Binder design against a bacterial DGQHR domain protein

The chemical problem at this site was one of mixed character. The target, a bacterial DGQHR domain protein, presented helices on which nonpolar side chains lay among acidic and basic ones, next to a loop containing a proline. A binder had to cover the greasy patches while living with charges of both signs. The starting point was a helical minibinder of 65 residues. All structures here were computed, and every outcome reflects a prediction about the interface rather than a measured affinity.

Target sequence: MKIVMKVEFDEVLAQFRSEHHADREHEANTNRQAEEILVCADVQLRQWSKVFLGRQDILRVTLPWHISEGGNIKLIPKSGLTVEQAVEKLSSMKDRYAKESPVCWNKIWRTDRTQFLPIFLSTKAITAPYYAGYTELDITEGLVHLDGLHRMIAWELNGLLTDNAQVEAYVAGNLSFYV

Starting binder sequence: MEEDLSGMNNEEKAKFLRRRFEREAKEIEKALEKAGGNDDITYPLRRRLAEAWERYQQELERLRQ

Predicted complex (target, then binder):
Amino acid sequence: MKIVMKVEFDEVLAQFRSEHHADREHEANTNRQAEEILVCADVQLRQWSKVFLGRQDILRVTLPWHISEGGNIKLIPKSGLTVEQAVEKLSSMKDRYAKESPVCWNKIWRTDRTQFLPIFLSTKAITAPYYAGYTELDITEGLVHLDGLHRMIAWELNGLLTDNAQVEAYVAGNLSFYV
Amino acid sequence: MEEDLSGMNNEEKAKFLRRRFEREAKEIEKALEKAGGNDDITYPLRRRLAEAWERYQQELERLRQ
Repeated sequence: MKIVMKVEFDEVLAQFRSEHHADREHEANTNRQAEEILVCADVQLRQWSKVFLGRQDILRVTLPWHISEGGNIKLIPKSGLTVEQAVEKLSSMKDRYAKESPVCWNKIWRTDRTQFLPIFLSTKAITAPYYAGYTELDITEGLVHLDGLHRMIAWELNGLLTDNAQVEAYVAGNLSFYV
Repeated sequence: MEEDLSGMNNEEKAKFLRRRFEREAKEIEKALEKAGGNDDITYPLRRRLAEAWERYQQELERLRQ
């Protein structure tokens, strides 16, 4: 992980919203809930940094509890999974996931894989109203997902995270331990 | 606000705090509904909700001490 600079939340929110305008047909990614999570992260953690992540940094990211929109598949348990673990799990159930969770499936396989749009992470679990996905996370190392779950999974599944990959991210919280 | 909670056990205090947050959240959600997609109106409301949530979580944490 390479820390580029500290940034103001106004820049973070502007970047998130620019993606929201481009991504408004992606129903499974509820933009209202994601923005609320980012605002909660800012209120709770206050500091933001722009960073570049390599493949291993992304593979270690903890993904929160995720139940497919309209489906019955609990891809990520309440304890969370790393991106690496989620990719392994999804690879083993690919056909079932496509059938039972078509919206989430389409996000993974229809995303433009040539663009590493920024993702949004935190240094620790936050809390948010109406969303309990962070309350039981088992975080041993790495950063915590705020927004970009399907993109991170899609990039690894499709082999886009090479050894030379650099993915821009905005990280809420203190990064002094990641120098 | 702990004086408003005298005579309650910790479970009753937590329930009171949750209901107070839910009333404020409901008020904010109604305002968000009226605002539509106007970012100049919706962002302050989302921030107010996040701040109310954080205060509520801090009050809950004090009960566990």

In the starting model, the binder's second helix made most of the contacts. Its Y43 lay against target F9, L13 and V39, its A50 faced target V39, C40 and V43, and its W53 rested on the target loop from T127 to P129. Binder D39, R46 and R47 formed salt bridges with target R17, E35 and D42, respectively. Each design below made one edit to the template, meaning the best design up to that point, and was compared with it.

The first design changed R to E at position 47, a clear loser for predicted binding. Binder R47 had lain against target V39 and paired with target D42, although it also sat near the like charge of target R46. With glutamate, the complex could not be modelled with confidence. Placing a carboxylate beside D42 probably turned an attraction into a repulsion.

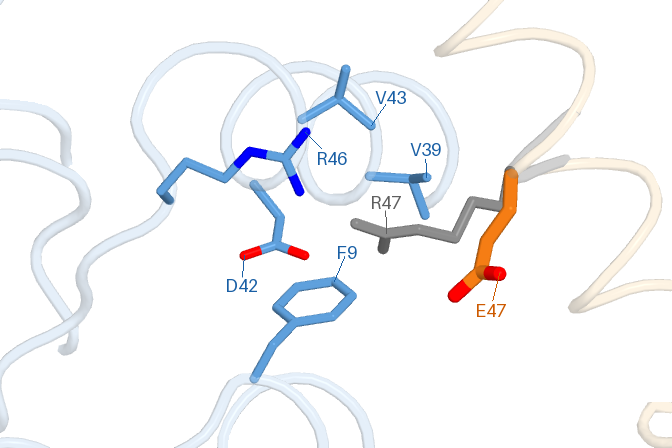
R to E at position 47, overlaid on the template's pose, with the old side chain in gray, the new one in orange and target F9, V39, D42, V43 and R46 in blue. The close-ups each come from a single predicted structure, whose polar contacts are dashed; only those that persist from model to model count as bonds in the text.

For R to Q at position 46, the predicted result was, in short, much worse. Binder R46 had rested against target E35 and E36 and formed a salt bridge with E35, while lying close to the positive target R32. The glutamine design gave no reliable binding arrangement. A shorter, neutral, polar side chain may have given up the ion pair without offering enough nonpolar contact in return.

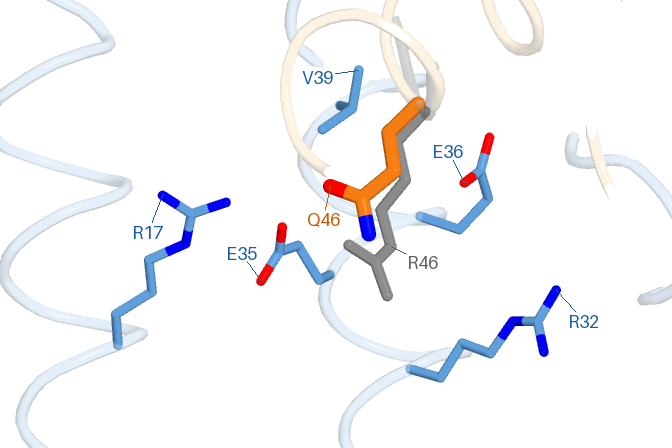
R to Q at position 46, overlaid on the template's pose, with target R17, R32, E35, E36 and V39.

Changing W to I at position 53 was expected to make binding far weaker. The tryptophan had covered target T127, A128 and P129 and hydrogen-bonded to T127, including its backbone. With isoleucine, the binder's placement became uncertain. Isoleucine has neither a broad ring to lay over a proline nor a side-chain hydrogen-bond donor, and either loss could have mattered.

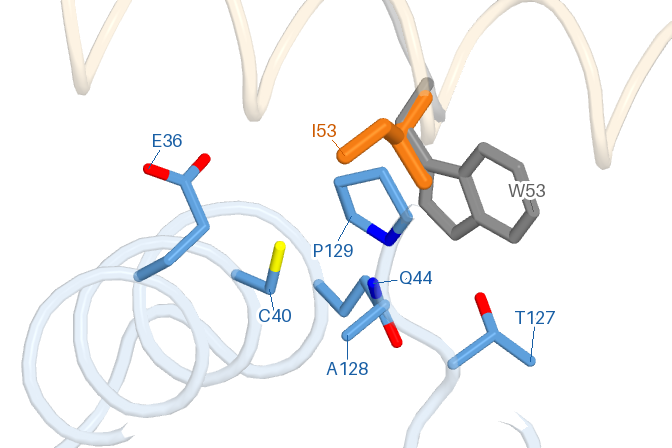
W to I at position 53, overlaid on the template's pose, with target E36, C40, Q44 and T127 to P129.

After D to W at position 39, predicted binding was essentially unchanged. The aspartate had touched target R17 and formed a salt bridge with it. Tryptophan kept contact with R17 and also reached target L13 and E35, so the wider coverage may have offset the lost ion pair. The starting design remained the template.

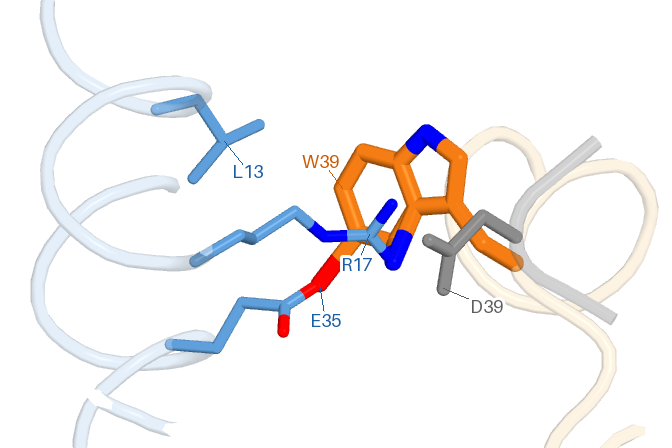
D to W at position 39, with target L13, R17 and E35.

With A to Y at position 50, the binder was predicted to bind far worse. The alanine's methyl group had been tucked against target V39, C40 and V43, and the tyrosine design yielded no trustworthy model of the complex. The helices seemed to approach too closely here to admit an aromatic ring.

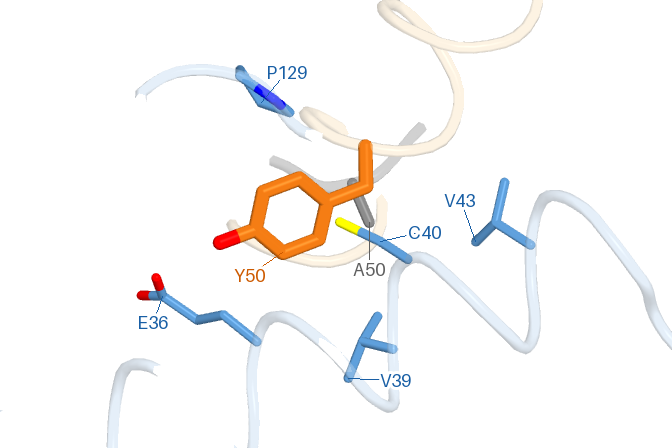
A to Y at position 50, with target E36, V39, C40, V43 and P129.

The edit E to Y at position 54 came out a winner for predicted binding. Glutamate had touched only target V43, whereas tyrosine lay against both V43 and Q44. A ring plausibly made a better cover for the nonpolar valine than a charged side chain did. Elsewhere, binder R47 gained contact with target V43, and binder R46 was no longer close to target R32. Binder F21 lost contact with target P129, and binder D39 stopped nestling against target R17 but kept its salt bridge. This design became the template, carrying Y54 forward.

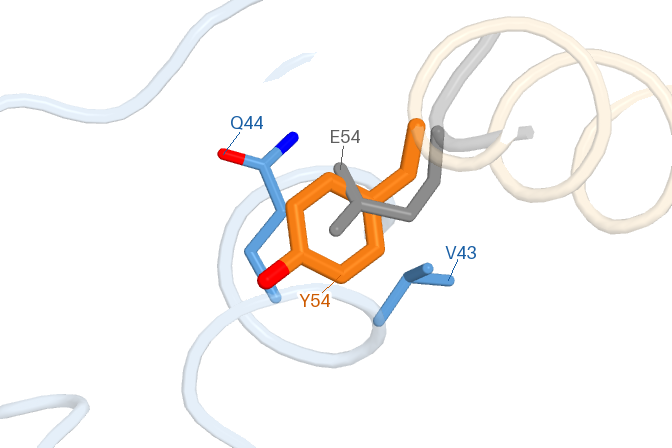
E to Y at position 54, with target V43 and Q44.

The prediction for R to L at position 47 could be summed up as neutral. Leucine kept the contact with target V39 but lost target V43 and the salt bridge to target D42, while removing a positive charge near target R46. Binder D39 and Y43 picked up contact with target R17 and V39, respectively, and binder R46 again lay near target R32. The salt bridge appeared dispensable, which suggested that the earlier glutamate had suffered mainly from its negative charge. The template kept R47.

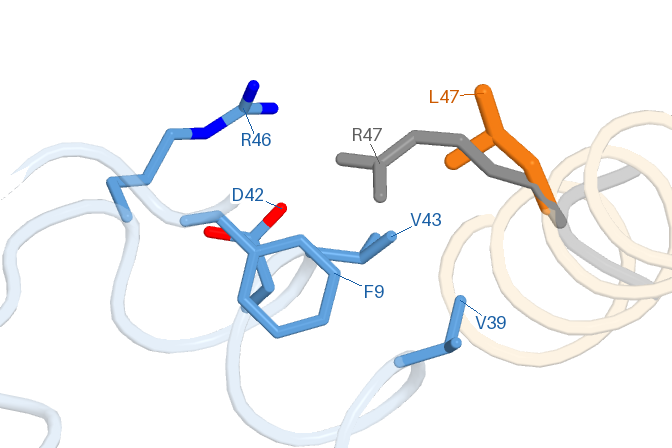
R to L at position 47, with target F9, V39, D42, V43 and R46.

Changing A to K at position 50 was expected to weaken binding greatly. In this template the alanine sat against target V39 and C40, and with lysine no dependable pose emerged. Although flexible, lysine probably needed more room than was available, and it brought a charge to a nonpolar spot.

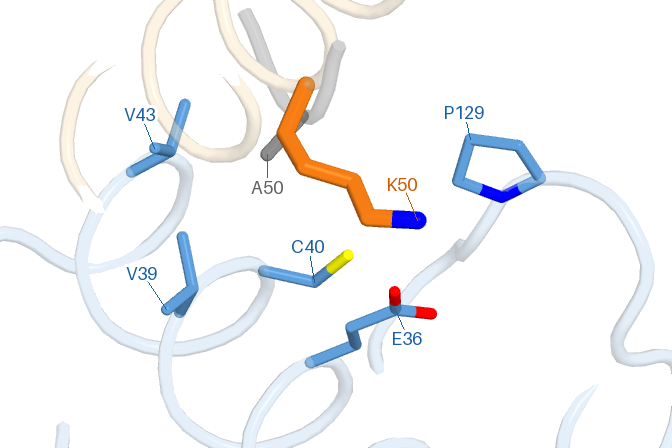
A to K at position 50, with target E36, V39, C40, V43 and P129.

After Y to F at position 54, computed binding stayed about the same. Phenylalanine touched target V43 and Q44 just as tyrosine had. This pointed to the ring, rather than the hydroxyl, as the useful part of the side chain. The template retained Y54.

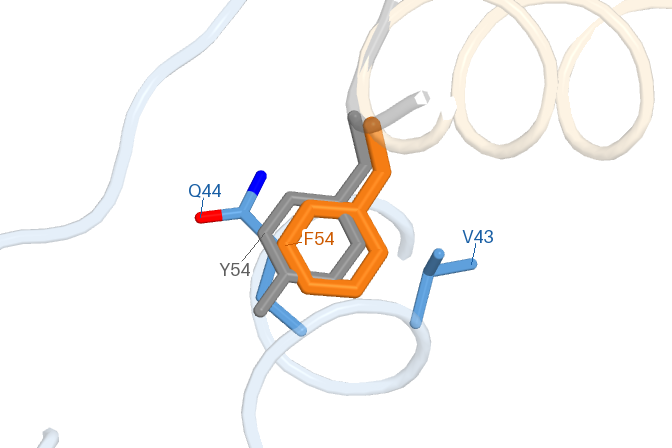
Y to F at position 54, with target V43 and Q44.

With D to L at position 39, the binder was predicted to bind about equally well. The aspartate had paired with target R17 but also lay near the negative target E35. Leucine gave up both the attraction and the repulsion and simply rested against R17, while binder R46 came near target R32. As with tryptophan, the gains and losses seemed to cancel, and D39 stayed in the template.

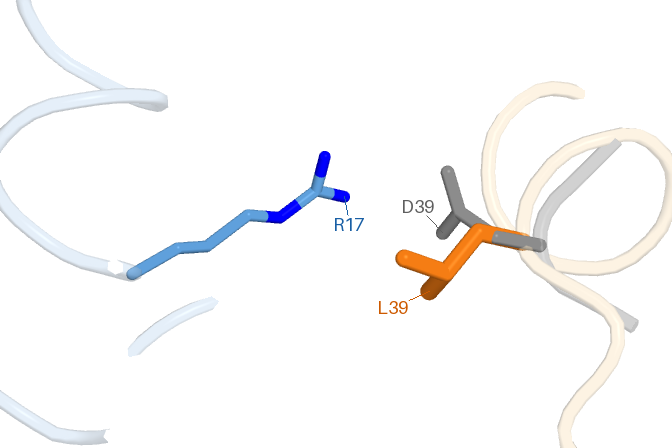
D to L at position 39, with target R17.

The edit R to K at position 47 counted as neutral for predicted binding. Lysine kept the positive charge but only grazed target V39 and V43 and made no salt bridge to target D42. The changes elsewhere, at binder D39, Y43 and R46, matched those seen with leucine at this position. Once more the arginine's own contacts looked replaceable, and the template was left as it was.

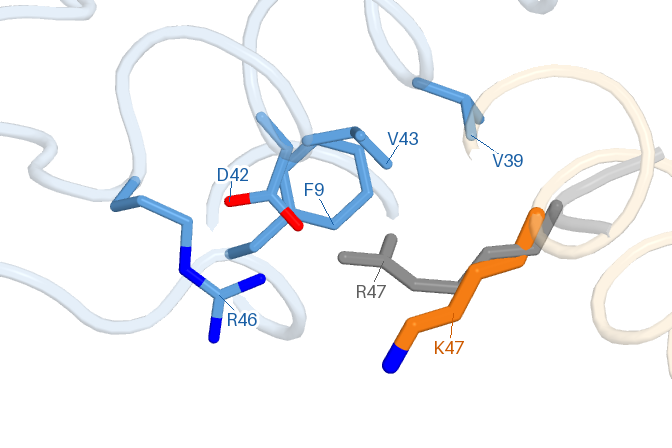
R to K at position 47, with target F9, V39, D42, V43 and R46.

For R to L at position 46, the prediction was, in a word, better. In the template, this arginine had paired with target E35 and touched target E36, but lay near the positive target R17. Leucine settled against target R32, E35 and E36. The backbone of binder G36 gained a hydrogen bond to target R32, binder D39 and Y43 gained contact with target R17 and V39, respectively, and binder R47 lost target V43.

Charged side chains have nonpolar carbon stems, and leucine probably fitted against these without bringing another positive charge among the target's arginines. Glutamine had also removed the charge, though in an earlier template, so nonpolar packing looked like the distinguishing feature. This design became the template, carrying both L46 and Y54.

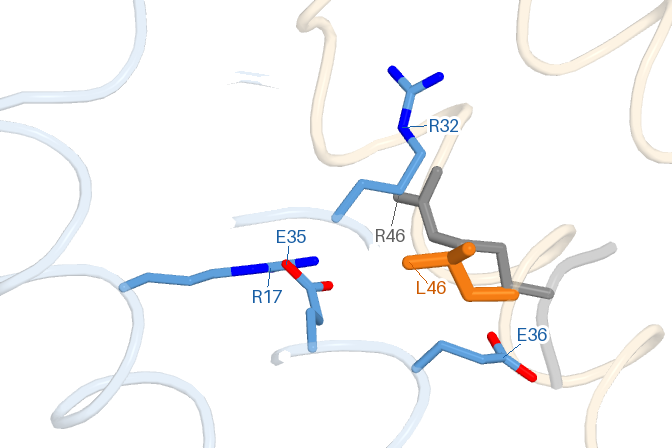
R to L at position 46, with target R17, R32, E35 and E36.

Changing A to L at position 50 was expected to make binding much weaker. The alanine had touched target V39 and C40, and its backbone had hydrogen-bonded to target E36. Leucine contacted target E36, V39, C40, P129 and Y130, but the binder sat in a different pose and that hydrogen bond was gone. Since even a nonpolar replacement fared badly, size was the likely problem.

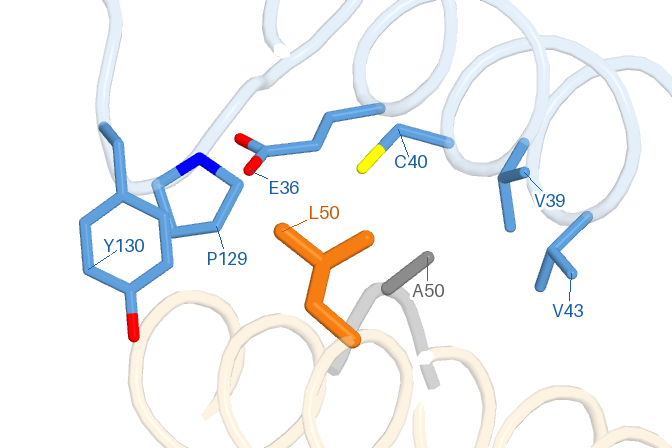
A to L at position 50, with target E36, V39, C40, V43, P129 and Y130.

After A to E at position 50, predicted binding was sharply reduced. The alanine's close fit against target E36, V39 and C40 gave way to a complex that could not be placed with any certainty. Glutamate added bulk, as every replacement here had, and its charge may also have been repelled by E36.

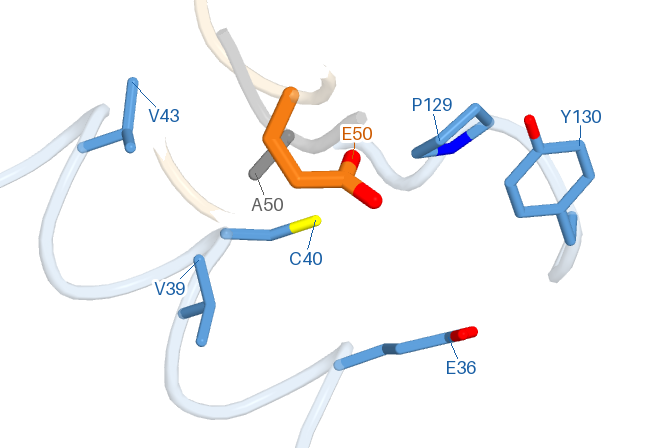
A to E at position 50, with target E36, V39, C40, V43, P129 and Y130.

With Q to P at position 57, the binder was predicted to bind far worse. The glutamine had only brushed target T127, yet the proline design produced no credible pose. So slight a contact did not explain the loss. Proline lacks the backbone NH that a helix needs, and it probably distorted the helix one turn from binder W53.

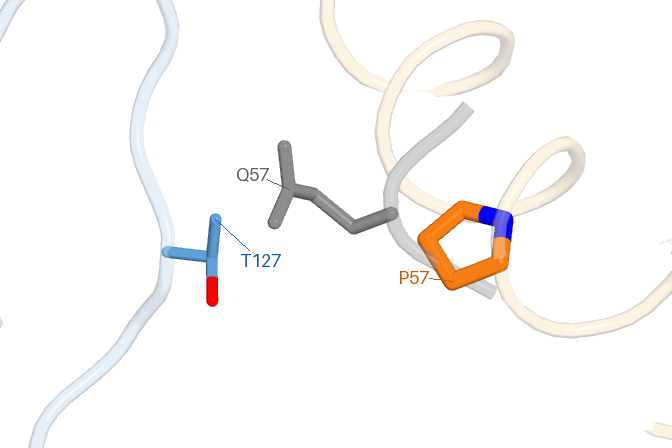
Q to P at position 57, with target T127.

The best design overall combined E to Y at position 54 with R to L at position 46. It was predicted to bind far better than the starting design, and its interface was modelled with confidence.

Final binder sequence: MEEDLSGMNNEEKAKFLRRRFEREAKEIEKALEKAGGNDDITYPLLRRLAEAWYRYQQELERLRQ

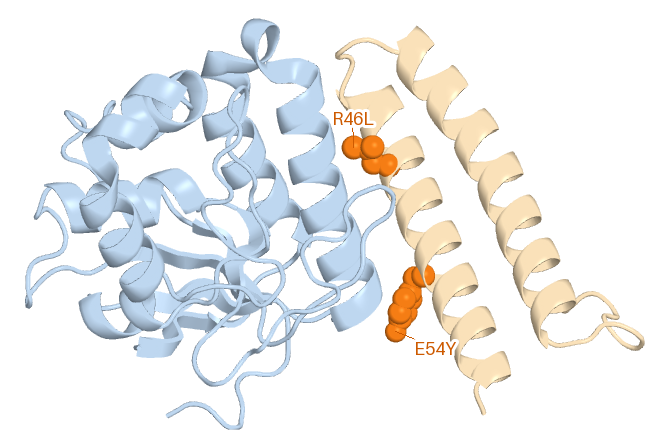
The whole final complex, with the target in pale blue, the binder in pale orange and the side chains that differ from the start as orange spheres.

Overall, the predictions favored an unbroken binder helix lying close against the target, with small and large side chains in specific places. Position 50 called for alanine against target V39 and C40, and every larger residue tried there, whether aromatic, aliphatic or charged, did much worse. Position 53 favored tryptophan over isoleucine on the target loop from T127 to P129. Position 54 favored an aromatic ring, Y or F, over target V43 and Q44, and position 46 favored leucine against target R32, E35 and E36. Binder Y43 covered target F9, L13 and V39 in the final model but was never edited, so its importance went untested.

The starting salt bridges were individually replaceable in the predictions, provided the substitute suited the spot. Position 39 accepted D, W or L, and position 47 accepted R, L or K. The features to avoid were bulk at position 50, a negative charge at position 47 beside target D42, polar glutamine at position 46, loss of the ring at position 53, and proline within the contacting helix.